# Exploring a minibinder against a RES domain protein

The target is a RES domain-containing protein from Gammaproteobacteria, or possibly one domain of it. Its binding site spans helices, strands and loops, mixing hydrophobic patches with positively charged side chains.

Target sequence: MCHQNNPDLQLWLREAKVLQKRAKSTSLSRSLPVLRRLLNTKVLTNLSLIELKNNTSIIQRKHLLQMLAAENGARSWADFKQQVVTAPEGSILPNSIELRDAGYPVLWFPNATEATAYKDNHGGKVVKLGSQAAVIPQNWKS

Starting binder, 67 residues in three helices: DPADELYEYLEKNKDDMTMDEVIDEIVDFLNRLLESGDSGALKEARDMFEDAYEYYSNYFKEKEESQ

Folding the sequences together gives this model.
């Protein structure tokens, strides 16, 4: 195609295809990371993570392209595509390490002492992971 | 895949578990992975905790609303 001569663009198009397949996987460990990214970037809205998992048939390639664009600061796939094709070769490539925002209900702290101090002032539950800790909402006690 | 094994266990047993019990299972699994993991394991453990926590939080919230 007229844009296929740009090898960087082809890498992004392939990334979107791989992510779509992953999002639609029956494996929760493969699908949930991608499904959360679709919600966090607001590409898909008005549904929870479990609702999206139970209805992955709505996930189209364009959603993954929109997600990748939003994660790279672009307003749309069309804008991001133009950035990729006009940039120096190799300057805008897919990142194999995913950058994700912290989940809204989970706050991370460098140690259990700081997490406990936060919990004592704001409520919640402390969970320890290795040397670090998180505070999660306590609204599940009901 | 150990992560898939955890999810399969939780999916099979969640109707007989509380959210606190589910969280405990996830934390125990992730701490075992961190004991054997390399320098990148903590980020992966935090990412998986956030994924699983949100997913099962949705499940238990919907279960409460349907009762």
């Amino acid at each position: 195609m007229c844009h296929q001569n740009n090898p960087d663009l082809q890498l992004w198009l392939r990334e979107a295809k791989v992510l779509q397949k992953r999002a639609k996987s029956t494996s929760l460990s493969r699908s949930l990371p991608v499904l959360r990214r679709l919600l966090n970037t607001k590409v898909l809205t008005n549904l929870s993570l479990i609702e999206l998992k139970n209805n992955t048939s709505i996930i189209q390639r364009k959603h993954l392209l929109q997600m990748l664009a939003a994660e790279n600061g672009a307003r749309s796939w069309a804008d991001f595509k133009q950035q990729v094709v006009t940039a120096p070769e190799g300057s805008i490539l897919p990142n194999s390490i995913e950058l994700r925002d912290a989940g809204y209900p989970v706050l991370w702290f460098p140690n259990a002492t700081e997490a406990t101090a936060y919990k004592d002032n704001h409520g919640g539950k402390v969970v320890k992971l290795g040397s670090q800790a998180a505070v999660i909402p306590q609204n599940w006690k009901s | 895949d150990p992560a898939d094994e955890l999810y399969e266990y939780l999916e099979k047993n969640k109707d007989d578990m509380t959210m606190d019990e589910v969280i405990d299972e996830i934390v125990d699994f992730l701490n075992r992975l961190l004991e054997s993991g390399d320098s990148g394991a903590l980020k992966e453990a935090r990412d998986m905790f956030e994924d699983a926590y949100e997913y099962y939080s949705n499940y238990f919230k919907e279960k409460e609303e349907s009762q």

All structures and binding outcomes here come from computation, and none from measurement. Each mutant is built on the best design so far, and its mutations carry forward only if it replaces that design.

## 1. D1→E, F60→L, K61→E

Q: Do these mutations favour or disfavour binding?

A: They are predicted to disfavour it. Originally, binder D1 hydrogen-bonds to target S29, while F60 and K61 rest against target W140. The mutant cannot be placed reliably, so the responsible mutation is unclear.

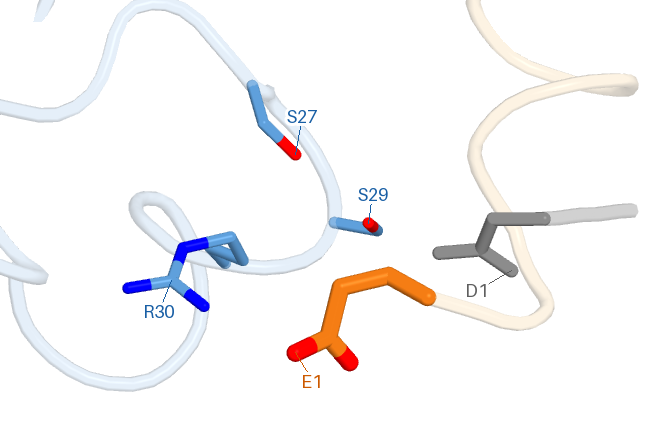
D1→E overlaid on the earlier pose near target S27, S29 and R30, with the old side chain gray, the new orange and target residues blue. Each close-up shows one of several predicted models, with close polar atoms joined by dashes; the text counts only contacts that most of the models share.

## 2. K43→A, N58→D

Q: Does this pair damage binding?

A: It does; predicted binding suffers. Binder K43 only grazes target E98, whereas N58 hydrogen-bonds to the backbone of target L49 and I50. A charge there may be unwelcome, but the mutant's position is too uncertain to tell.

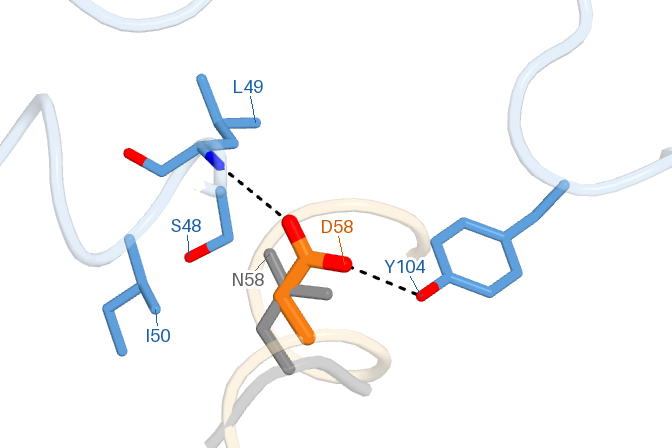
N58→D beside target S48, L49, I50 and Y104.

## 3. D20→N, N31→Q

Q: What do these mutations do to affinity?

A: They leave predicted affinity about the same and are not kept. Binder N20 trades a salt bridge to target K125 for a hydrogen bond and reaches W140. Q31 preserves the bonds to the target's K128 and G130 backbone. Salt bridges lost elsewhere may offset any gain.

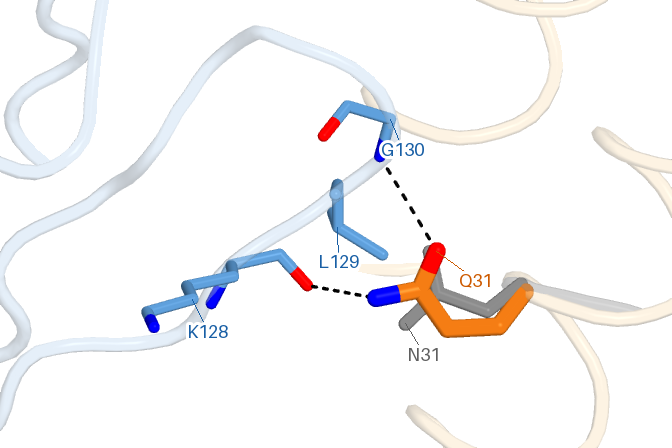
N31→Q beside target K128, L129 and G130.

## 4. A3→V

Q: Is this mutant an improvement or a regression?

A: A predicted regression. Binder A3 lies at the edge of contact with target S29. Branched valine might crowd that spot, though there is no dependable bound structure to confirm it.

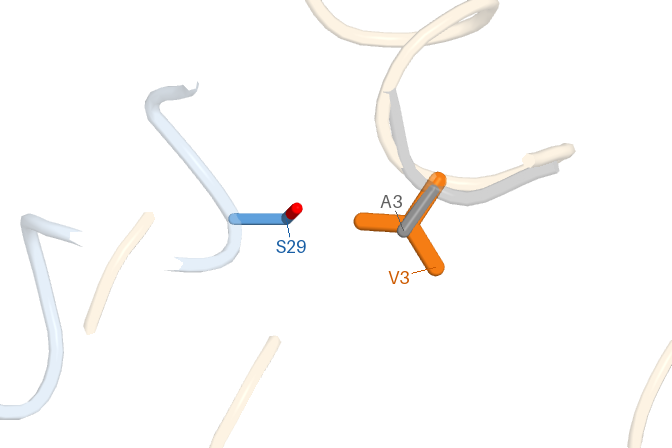
A3→V beside target S29.

## 5. M19→L, R46→Y, E62→R

Q: Is it true that these mutations strengthen binding?

A: False; predicted binding weakens. Beforehand, binder M19 touches target W140, R46 engages target W108 and Q132, and E62 sits near the similarly charged target E51. Reversing that charge looks helpful, but the mutant's placement is uncertain and the effects cannot be separated.

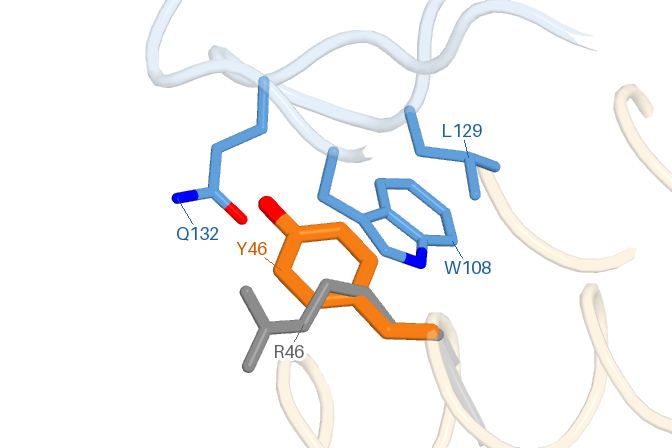
R46→Y overlaid on the earlier pose near target W108, L129 and Q132.

## 6. D47→Q, E62→M

Q: Does this pair favour or disfavour binding?

A: It is predicted to favour binding, making this the best design so far. Binder Q47 gives up a salt bridge to target R100 and only brushes R36 and L99. M62 removes a negative charge near target E51 and lightly meets I50, while binder E64 gains a salt bridge to target K141. Reduced repulsion may contribute, but neither mutation is tested alone.

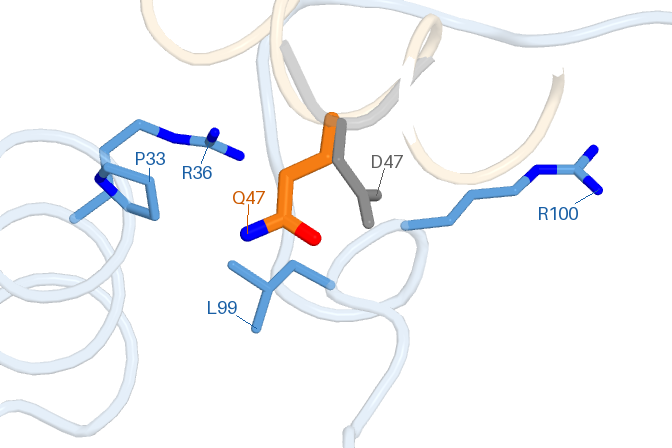
D47→Q beside target P33, R36, L99 and R100.

## 7. K43→M, R46→M, D51→W

Q: Do these mutations damage binding?

A: They do; predicted binding suffers badly, and no reliable arrangement emerges. Methionine cannot reproduce binder R46's hydrogen bond to target Q132, nor can tryptophan supply D51's salt bridge to target R36. Either loss could matter.

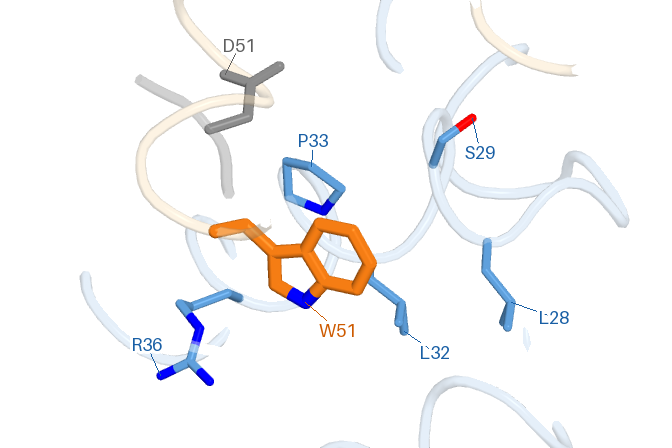
D51→W beside target L28, S29, L32, P33 and R36.

## 8. L30→F, E50→L

Q: What does this pair do to affinity?

A: It sharply lowers predicted affinity. Binder L50 still lies against target V106 and W108, but loses glutamate's salt bridge to R36 and hydrogen bond to W108. Binder F30, though larger, makes less contact with target L129. Hydrophobic contact alone seems a poor substitute at position 50, although F30 may share the blame.

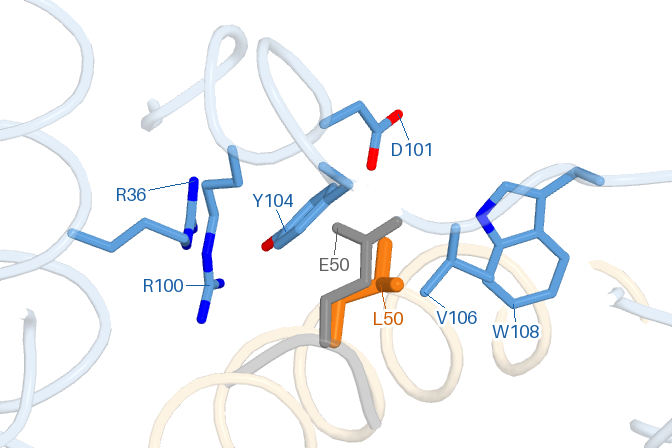
E50→L beside target R36, Y104, V106 and W108.

## 9. S39→E

Q: Is this an improvement or a regression from the best design so far?

A: Neither; predicted binding is on par, and the mutation is dropped. This binder loop position makes no lasting target contact as either serine or glutamate.

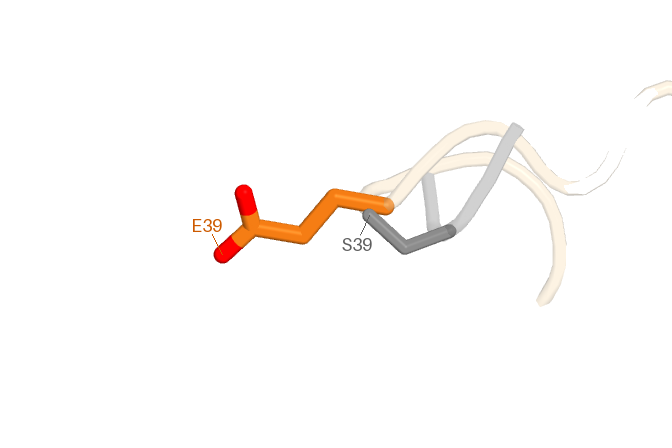
S39→E, with no target residue close enough to draw.

## 10. S39→E, N58→D

Q: Is it true that this pair strengthens binding?

A: False; modelled binding gets weaker. Since S39→E alone is neutral, N58→D is the likely cause. Binder D58 keeps the bonds to the target's L49 and I50 backbone, so local contacts do not explain the decline. Partly burying a charge may be costly, and binder E64 also loses its salt bridge to target K141.

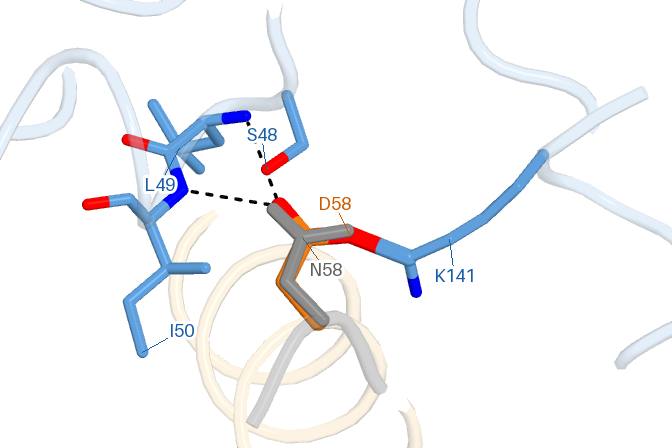
N58→D beside target S48, L49, I50 and K141.

## 11. E21→Q

Q: Does this mutation favour or disfavour binding?

A: It favours predicted binding and joins the best design so far. Neither side chain at this position in the binder's second helix steadily touches the target. Removing a negative charge may help indirectly, but the contacts offer no explanation.

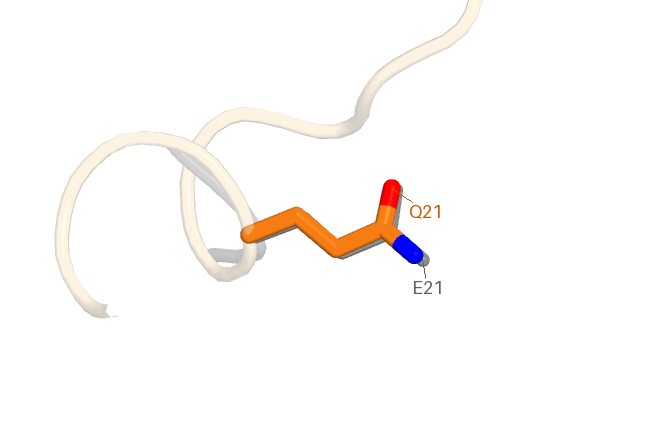
E21→Q, with no target residue near enough to show.

## 12. A45→L

Q: Does this mutation damage binding?

A: It does; computed binding suffers. Like alanine, leucine only skims target L129. Binder L42 gains contact with L129, but L30 and L34 lose it, and R46 loses its hydrogen bond to target Q132. The added bulk probably displaces its neighbours.

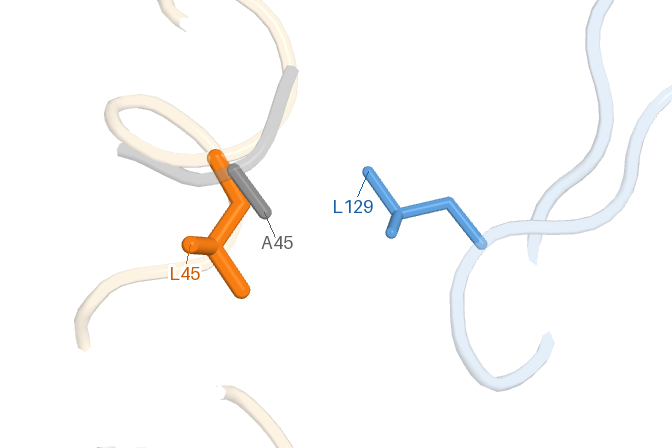
A45→L beside target L129.

## 13. A3→P, Y59→H

Q: What do these mutations do to affinity?

A: They lower expected affinity. Binder P3 remains in marginal contact with target S29, while H59 loses most of tyrosine's contact with target I50. The smaller, more polar ring may cover isoleucine poorly, though proline could also contribute.

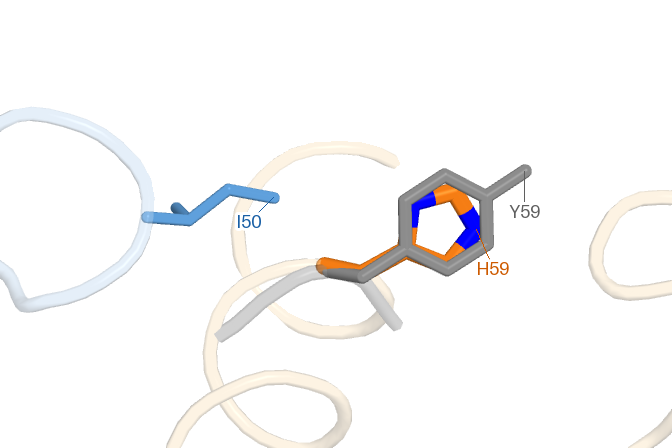
Y59→H beside target I50.

## 14. A3→V

Q: On the updated design, is this mutation an improvement or a regression?

A: Again a predicted regression, even though valine makes fuller contact with target S29. Binder D1 and D4 hydrogen-bond to that serine, so extra bulk may be awkward, but no lost contact accounts for the result.

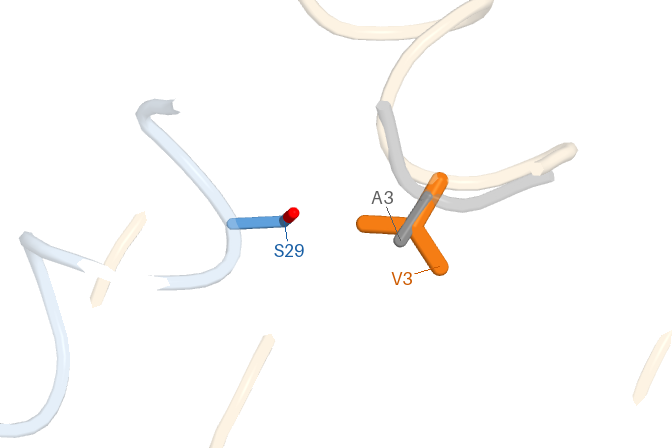
A3→V next to target S29.

## 15. R46→W, E54→M, N58→L

Q: Is it true that these mutations strengthen binding?

A: False; predicted binding is far weaker, and the mutant has no trustworthy placement. Binder R46, E54 and N58 form polar links to target Q132, R36 and the L49–I50 backbone, respectively. Hydrophobic replacements probably sacrifice these anchors along the third helix.

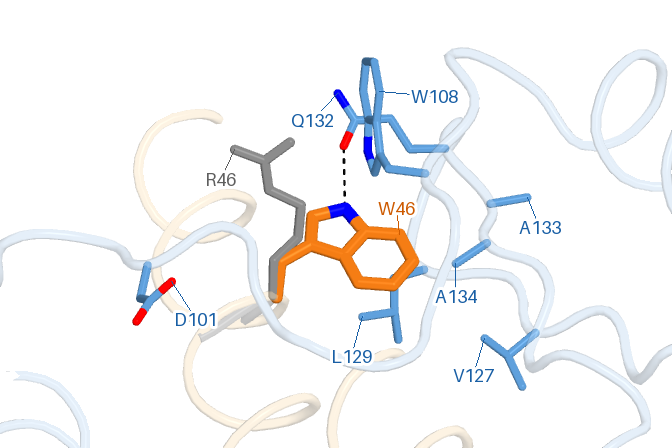
R46→W beside target W108, V127, L129 and Q132.

## 16. E50→R

Q: Does this mutation favour or disfavour binding?

A: It disfavours binding in the prediction. Binder R50 touches target D101 but puts a positive charge beside R36, replacing a salt bridge with likely repulsion. The hydrogen bond to target W108 also disappears. Together with the leucine mutant, this suggests that position 50 needs an acid.

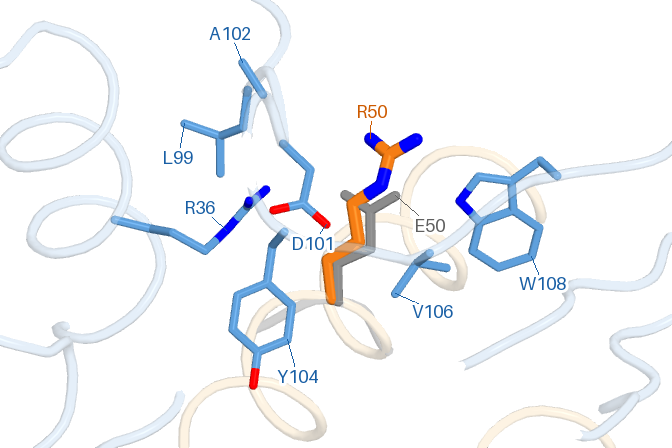
E50→R beside target R36, D101, V106 and W108.

## 17. D51→W, Y59→M

Q: Does this pair damage binding?

A: It does; modelled binding suffers greatly. Binder W51 retains contact with target P33 but loses L32 and the R36 salt bridge, while M59 lets go of target I50. Binder E50 also loses its bridge to R36, and N58 its bond to the I50 backbone, suggesting that the disruption spreads.

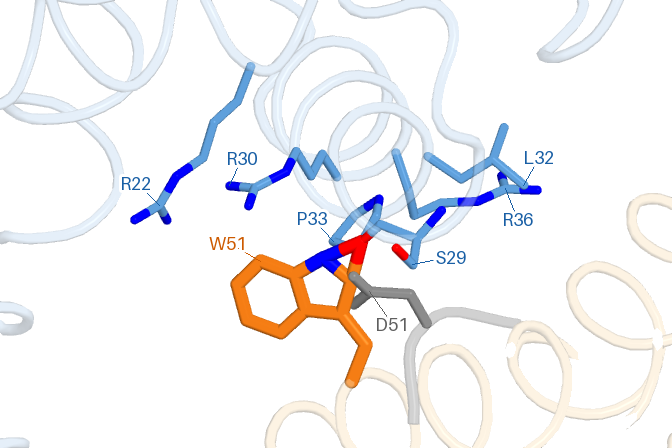
D51→W beside target S29, L32, P33 and R36.

## 18. D24→K, L33→M, G37→Q

Q: What do these mutations do to affinity?

A: They raise predicted affinity and are kept. Binder D24 just reaches target K125, and none of the new side chains steadily touches the target. Altered charge or binder stability might help, but the contacts do not explain the gain or single out a mutation.

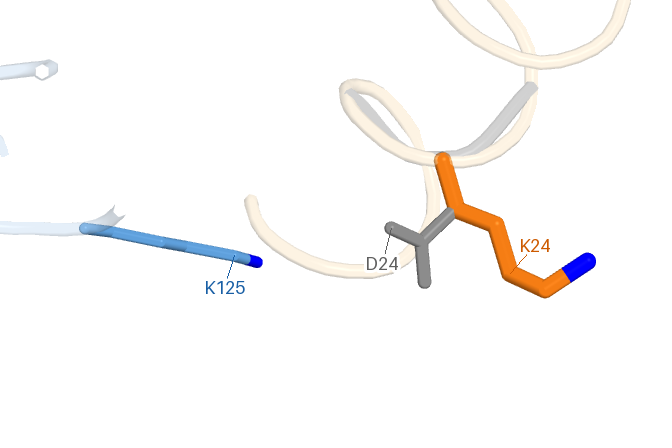
D24→K near target K125.

## The resulting design

Mutant 18 is the overall best, with far better predicted binding than the start. It carries E21→Q, D24→K, L33→M, G37→Q, D47→Q and E62→M.

Final sequence: DPADELYEYLEKNKDDMTMDQVIKEIVDFLNRMLESQDSGALKEARQMFEDAYEYYSNYFKMKEESQ

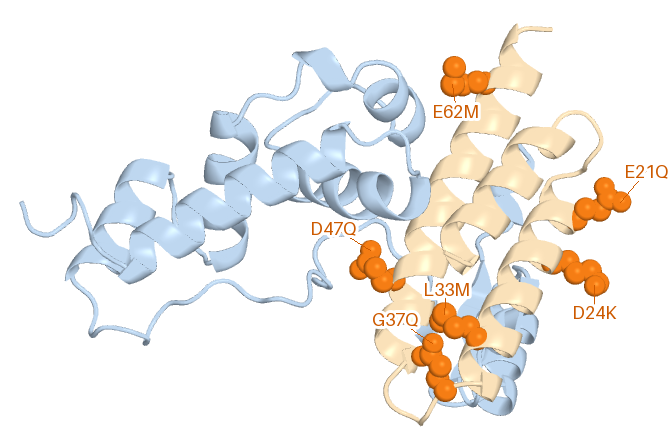
The final complex, with the target pale blue, the binder pale orange and side chains that differ from the start as orange spheres.

## What does this target want from a binder?

The predictions favour acids at binder E50, D51 and E54 around target R36, with R46 bonding to target Q132 and a neutral N58 meeting the target's L49–I50 backbone. Among these, only position 50 is mutated alone.

Hydrophobic contacts surround those anchors. Binder F49 covers target V106, W108, V127 and I136; M19, I23 and Y53 meet target W140; L30, L34 and L42 meet target L129; and Y55, Y59 and M62 cover target I50. Near the binder's N-terminus, D1, D4 and Y7 hold the region around target S29.

The predictions also favour uncharged residues at 47 and 62, taken together, and some changes away from the interface, such as Q21. They disfavour extra bulk at 3 and 45, a positive charge at 50, an acid at 58, and combinations that replace the polar anchors with hydrophobic side chains.